# Reshaping a minibinder for a Bacteroidota hydrolase domain

The surface this binder covers is a largely hydrophobic stretch of strand, flanked by helices and edged with polar loops. It belongs to an AB hydrolase-1 domain-containing protein from Bacteroidota, and the sequence shown may be just one domain of it. All the structures and outcomes here come from computer prediction rather than measurement, so real binding may differ.

Target: MVIKEIKEKNSELDFKHLILIGHSNGGDMTVLFAQKYPDLVDKIISLDNRRMKIPRTIHPKIYSLRSMDQPADEGVLPTIEEQQKFEMTIIKLNNTIHNDMNDNGSRKQKREINNYILSFLNN

Starting binder, 65 residues: SVRVRRVPPGSKLNPASSDAPSLVLRPKGSSPDDRRALVETAEGDETVVRTVDVASLRVLEELVL

Modelled complex:
């Protein structure tokens, strides 16, 4: 990410309340970024990250969409109790495989994911 | 150098279109009903910055850095 360059050109933007969105490896990178710079991140929207432990935090706010076909590694996903405690939103997409959660998905799949992302951006 | 890339009418943002995360930036002091955000994504060797209507995910402008 080229935050410094963008910040120099766009001083009117809020660089202390970032929203990070990523699919698979990009989702794992949102987690790593939030671990390194926790005071800069307001929300993480992870589309089926599988390797990095999803943060159990009220802040940053945590949203994740999960595929029907690829389980996350042990410990990555919160339990139902953790989701309730930290107000996390974890949603399984019953008709979408991991590799469809990008440009490869059908129009209907993309529309469903976009509707969730819009909801998360505005929540 | 900065290039403006033409945006087809009705194009929508796909924030998960690359292996890199997308960075969503909003104006300082913005409220939940503010409609514009700047979305930065790495696409290969380029950094693409899009102005987006967050109510629809419609892409209004693309700049390539």
């Amino acid at each position: 990410m080229v935050i410094k360059e963008i910040k120099e050109k766009n001083s009117e933007l809020d660089f202390k309340h970032l929203i990070l969105i990523g699919h698979s490896n990009g989702g794992d990178m949102t987690v790593l970024f939030a671990q390194k710079y926790p005071d800069l991140v307001d929300k993480i929207i992870s589309l089926d990250n599988r390797r990095m432990k999803i943060p159990r935090t009220i802040h940053p706010k945590i949203y994740s969409l999960r595929s029907m076909d690829q389980p996350a590694d042990e410990g990555v996903l919160p339990t139902i109790e953790e989701q309730q405690k930290f107000e996390m939103t974890i949603i399984k997409l019953n008709n979408t495989i991991h590799n469809d959660m990008n440009d490869n998905g059908s129009r209907k799949q993309k529309r469903e994911i976009n509707n969730y992302i819009l909801s998360f951006l505005n929540n | 150098s900065v290039r403006v890339r033409r945006v087809p009418p009705g194009s929508k943002l796909n924030p998960a279109s690359s292996d890199a995360p997308s960075l969503v930036l909003r104006p300082k002091g913005s409220s939940p009903d503010d409609r514009r955000a700047l979305v930065e994504t790495a696409e290969g060797d380029e950094t693409v910055v899009r102005t987006v209507d967050v109510a629809s995910l419609r892409v209004l402008e693309e700049l390539v850095l």

In the starting model, the binder's first strand lies alongside a target strand, with backbone hydrogen bonds from binder Ser22 and Val24 to target Ile21 and Ile19. The binder loop before this strand reaches target Gly26 and Asp103, and the loop after it follows target Ser11 to Asp14. Each mutant is made from the best design so far and compared with it.

1. Ala16→Ser, Arg26→Lys and Lys28→Leu in the binder weaken predicted binding. Ala16 originally rests against target His23, Arg26 pairs its backbone with target Asp14, and Lys28 hydrogen-bonds to target Ser11 and Glu12. The mutant cannot be placed reliably, so its contacts are unknown. Leucine has no amino group to offer the polar loop, but any of the three changes could be responsible.

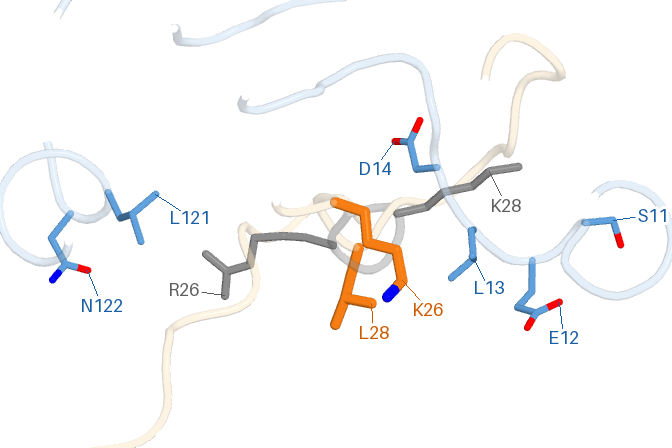
Binder Lys28→Leu and Arg26→Lys near target Ser11 to Asp14, Leu121 and Asn122, with old side chains in gray, new ones in orange and target residues in blue. In every panel, a dashed line is a polar contact in that particular model; a bond that most other predictions lack is treated as absent in the text.

2. Under Pro15→His, Ala16→Lys and Val24→Gly, modelled binding is impaired. In the starting binder, Pro15 sits against target Ile21 and Ile117, Ala16 against His23, and Val24 against Ile19 and Ile21. No trustworthy pose emerges for the mutant. Glycine removes a hydrophobic side chain and tends to loosen a strand, while the other changes put larger, polar groups in place of compact ones. Their effects cannot be separated.

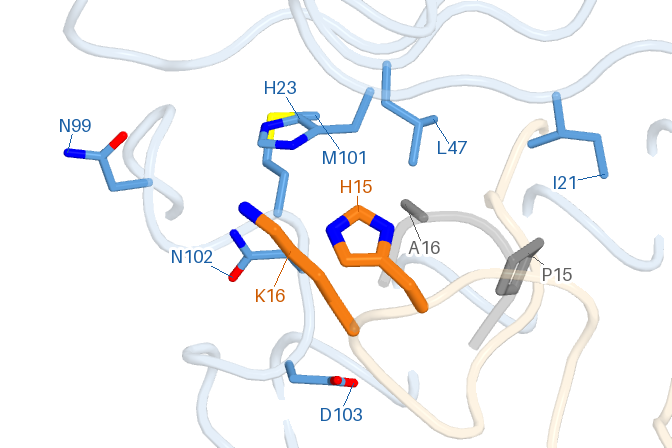
Binder Pro15→His and Ala16→Lys, laid onto the earlier design's pose, near target Ile21, His23, Leu47 and Asp103.

3. If I had to sum up the prediction for Ala55→Arg in two words, they would be "much better". This binder loop position only grazes target Leu118, both as alanine and as arginine, so the contacts do not explain the gain. Swapping a methyl group for a long, charged side chain might influence how the loop sits, but that is a guess. Arg55 is carried forward.

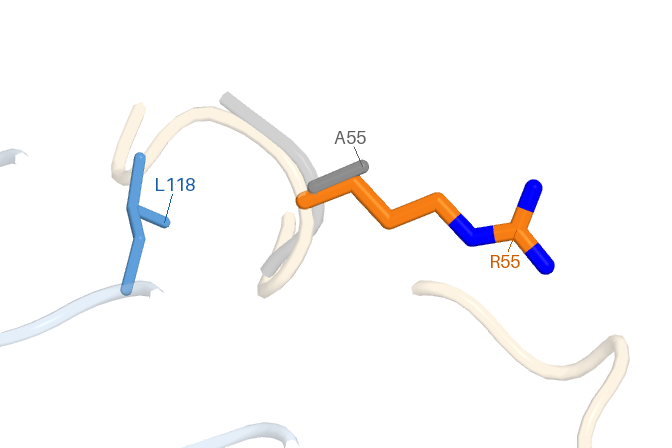
Binder Ala55→Arg beside target Leu118.

4. With Leu38→Phe, predicted binding worsens sharply. Leu38, on the binder's second strand, nestles against target Leu13, and with phenylalanine there the model no longer settles on a pose. Both side chains are hydrophobic, so shape is the likelier problem: a broad, rigid ring may not fit where a branched leucine does.

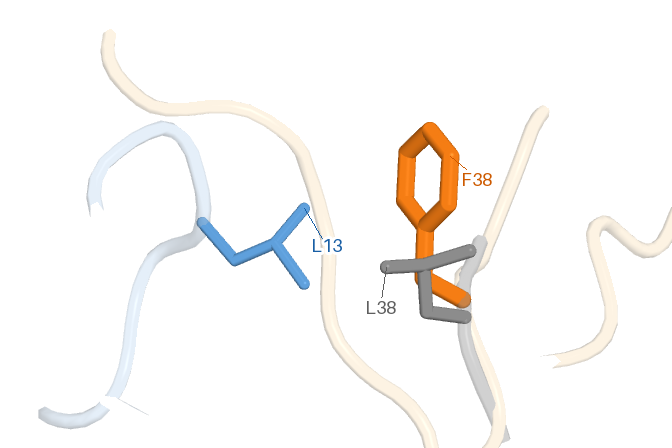
Binder Leu38→Phe beside target Leu13.

5. After Arg26→Glu, Val54→Lys and Arg55→Lys, the binder is expected to lose a great deal of affinity. Beforehand, Arg26 pairs with the backbone of target Asp14, the Val54 backbone bonds to target Asn122, and Arg55 skims Leu118. The mutant's placement is uncertain. Glutamate could be repelled by Asp14, and lysine at 54 brings charge close to a hydrophobic helix face, though neither change is tested alone here.

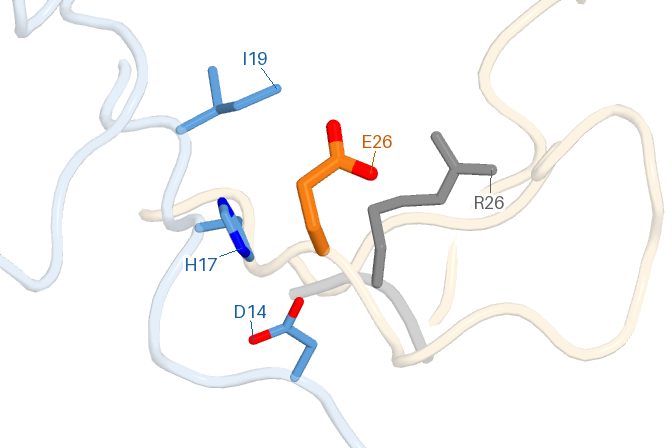
Binder Arg26→Glu near target Asp14, His17 and Ile19.

6. Pro27→Tyr in the binder greatly weakens computed binding. Proline makes only glancing contact with target Glu12, Leu13 and Asp14, whereas tyrosine presses against Glu12 and Leu13. Binder Leu23 also picks up target Leu18. Since contact grows while the prediction falls, the cause may lie within the binder, where proline's ring restricts the backbone and could hold this loop in a useful shape.

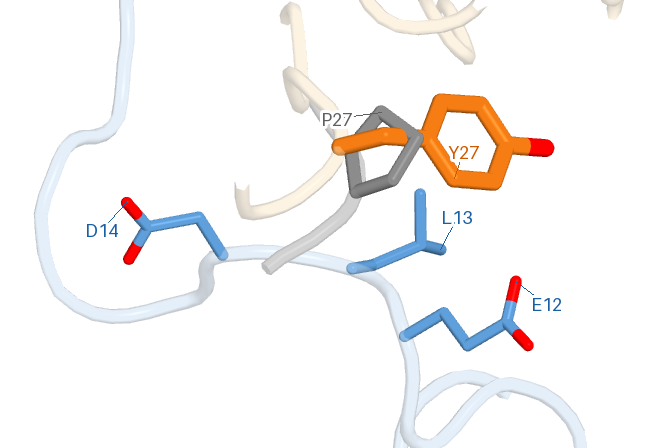
Binder Pro27→Tyr beside target Glu12, Leu13 and Asp14.

7. Predicted binding under Pro21→Trp, Leu25→Phe and Leu57→Phe is badly impaired. All three original residues make nonpolar contacts with the target: Pro21 with Met29, Leu25 with Leu13, Phe15 and Leu18, and Leu57 with the helix bearing Asn114, Ile117 and Leu118. The model cannot dock the mutant convincingly. Adding three aromatic side chains to occupied sites plausibly causes crowding, though where is unclear.

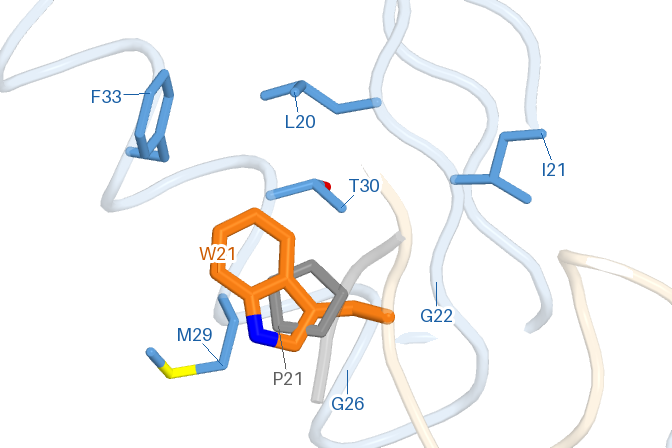
Binder Pro21→Trp near target Leu20 to Gly22, Gly26, Met29, Thr30 and Phe33.

8. My summary of the prediction for Pro15→Glu, Leu25→Gln and Leu57→Val is "much worse". Glutamate puts a charge where binder Pro15 meets target Ile21 and Ile117, glutamine makes the contact with target Leu13 and Phe15 polar, and valine shortens the reach toward target Leu118. Together they may erode hydrophobic packing, but the resulting pose is too uncertain to show it, and no single change can be blamed.

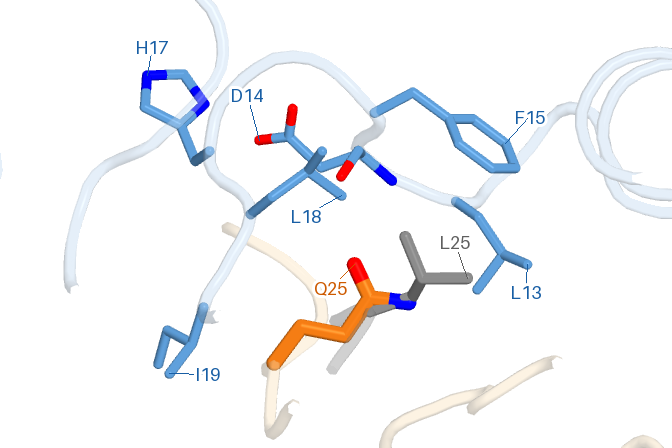
Binder Leu25→Gln, laid onto the earlier design's pose, near target Leu13, Phe15, Leu18 and Ile19.

9. Next is Lys28→Leu by itself, and modelled binding drops steeply. Leucine keeps the backbone pairing with target Glu12 and still lies against Glu12, Leu13 and Asp14, but the hydrogen bond to the Ser11 backbone disappears. Elsewhere, binder Ala16 trades target Asn102 for Leu47, and binder Leu23 gains Leu18. Lysine's positive charge probably suits this acidic loop better than a purely hydrophobic side chain does. This change may also have contributed to the first mutant's decline.

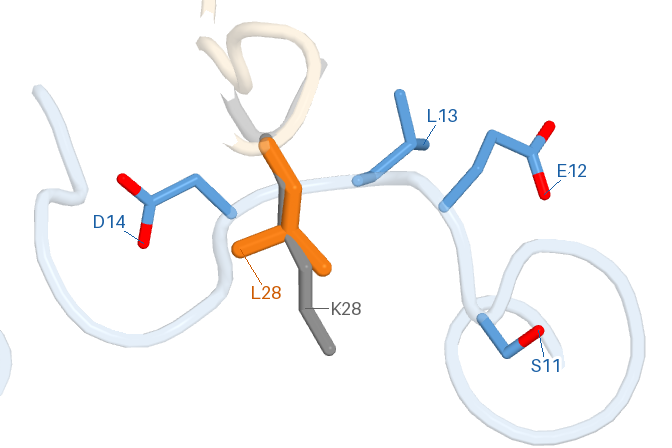
Binder Lys28→Leu beside target Ser11, Glu12, Leu13 and Asp14.

10. After Ser22→Glu, the binder shows a large loss in predicted affinity. Ser22 belongs to the paired strand, with its backbone bonded to target Ile21, and the mutant has no dependable pose. Glutamate could in principle make the same backbone bond, which suggests that its longer, charged side chain is hard to accommodate beside the hydrophobic target strand.

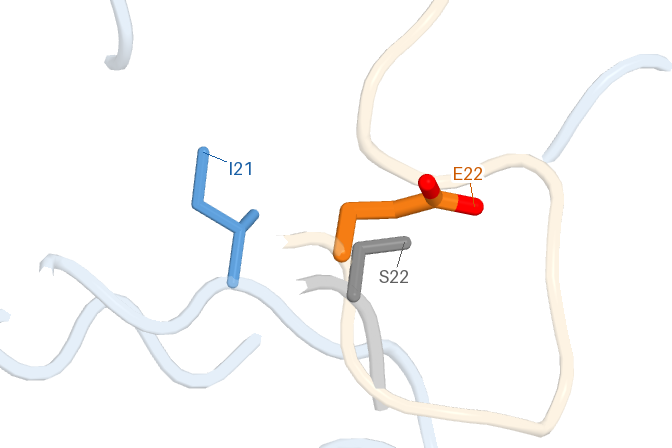
Binder Ser22→Glu beside target Ile21.

11. Pro15→Phe in the binder weakens predicted binding. Phenylalanine touches target Ile21 and Ile117 just as proline does, so the contacts offer no explanation. Histidine and glutamate here also appeared in losing mutants, although alongside other changes. All three replacements give up proline's compactness and backbone constraint, either of which may matter in this loop.

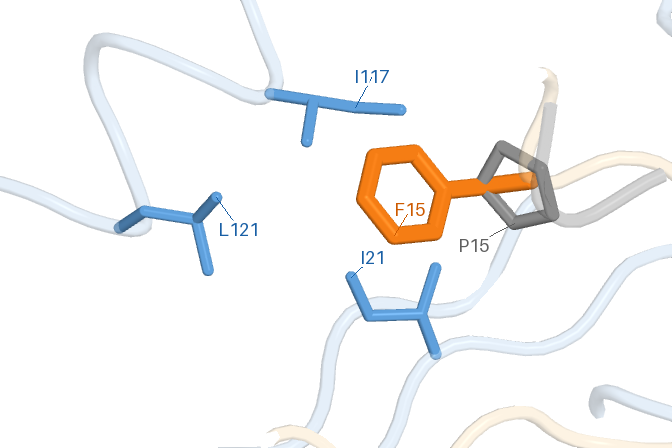
Binder Pro15→Phe near target Ile21, Ile117 and Leu121.

12. Under Ser56→Trp, computed binding is impaired. Serine only brushes target Leu118, and tryptophan gets no more purchase despite its size. The large ring may simply be left exposed, costing the binder loop a small polar residue for nothing in return.

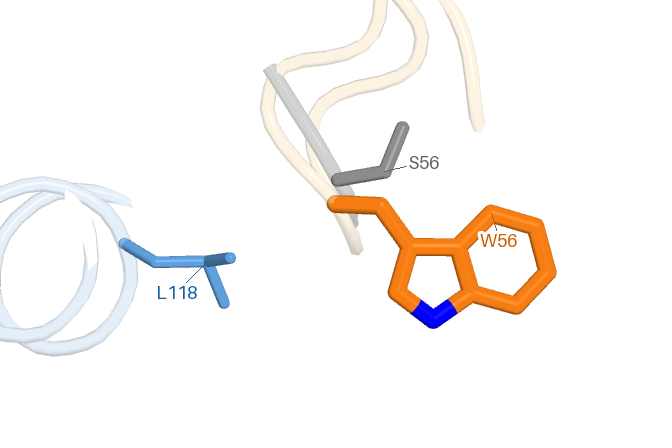
Binder Ser56→Trp beside target Leu118.

13. In a word, the prediction for Arg35→Trp is "better". Arginine at this binder loop position has no consistent contact with the target. Tryptophan settles against target Ile19 and Leu121 and hydrogen-bonds to Asn122. Its broad ring and polar NH seem well suited to a hydrophobic patch with a polar rim. Other contacts shift too: binder Val2 gains target Glu5 and Lys9, Pro15 loses Ile117, Ala16 loses His23, and Asn14 now bonds to Asp103 through its backbone. Trp35 joins Arg55 in the best design so far.

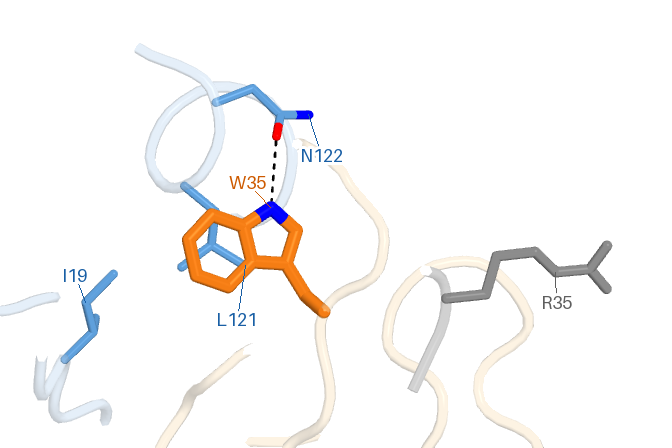
Binder Arg35→Trp near target Ile19, Leu121 and Asn122, with the old binder laid onto the new pose.

14. With Asp19→Glu, predicted binding holds about level. Either residue pairs its backbone with target Gly26. The change keeps the negative charge and adds one methylene group, which a backbone contact would be expected to tolerate. With no clear gain, the binder keeps Asp19.

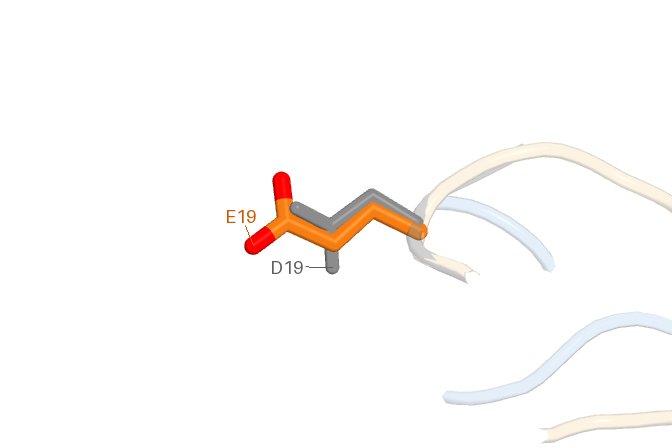
Binder Asp19→Glu, with no target residue close enough to be drawn.

15. After Val54→Arg, expected affinity falls far below that of the best design so far. Binder Val54 by now leans on target Leu118 and bonds through its backbone to Asn114, and replacing it leaves the complex poorly defined. Lysine here was part of another heavy loss, in mutant 5. Both results suggest that a long, positive side chain is a poor substitute for compact valine, even though arginine helps the prediction one position along.

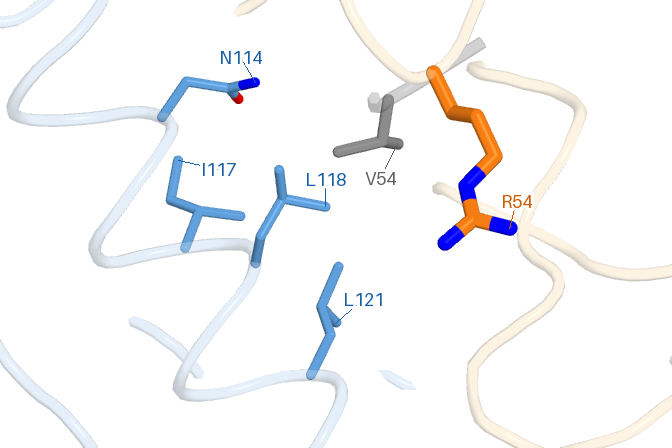
Binder Val54→Arg, laid onto the earlier design's pose, near target Asn114, Ile117, Leu118 and Leu121.

16. Asn14→Ser, Leu25→His and Ser31→Pro in the binder strengthen predicted binding. Ser14 gives up asparagine's contacts with target Asn102 and Lys110, but keeps the backbone bond to Asp103 and adds side-chain hydrogen bonding and packing there. His25 retains target Leu13 and loses Phe15. Position 31 has no lasting target contact as either residue, though proline may stiffen its loop. Binder Lys28 gains a backbone bond to Glu12 and loses its bond to Ser11, so that bond is apparently dispensable here. Binder Arg26 and Pro27 also let go of Asp14 and Leu13, respectively. The closer fit to Asp103 could explain the gain, but the credit belongs to the set, and all three changes are kept.

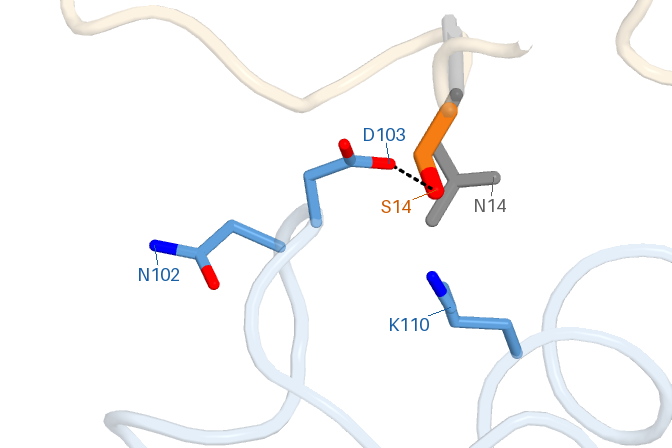
Binder Asn14→Ser near target Asn102, Asp103 and Lys110.

That last mutant is the best design overall, carrying Asn14→Ser, Leu25→His, Ser31→Pro, Arg35→Trp and Ala55→Arg. Its interface is modelled with confidence, and it is predicted to bind far better than the starting binder.

Final binder: SVRVRRVPPGSKLSPASSDAPSLVHRPKGSPPDDWRALVETAEGDETVVRTVDVRSLRVLEELVL

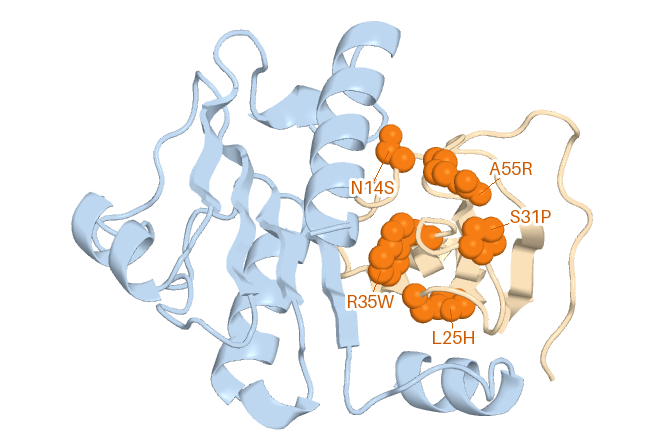
The whole final complex, with the target in pale blue, the binder in pale orange and side chains that differ from the start as orange spheres.

What does this target want from a binder? The predictions favor a strand paired with target Ile19 and Ile21, with a small serine at binder position 22 and hydrophobic Leu23 and Val24 beside it. They favor tryptophan at 35 to cover target Ile19 and Leu121 and reach Asn122. Along that same target helix, they favor compact Val54 against Leu118, with Leu57 nearby and Arg55, whose benefit remains unexplained.

Around target Glu12 and Leu13, the modelled preference is for lysine at binder position 28 and leucine at 38, with histidine workable at 25. Serine at 14 fits target Asp103, at least in the combination tried, and position 19 accepts either acidic residue.

The predictions argue against replacing Pro15 or Pro27, putting glutamate at 22 or a long positive side chain at 54, and swapping Lys28 for leucine. They also discourage aromatic bulk at 15, 27, 38 and 56. The one aromatic change that improves the prediction by itself goes to a position with no steady contact before, from which the ring can reach a hydrophobic patch on the target.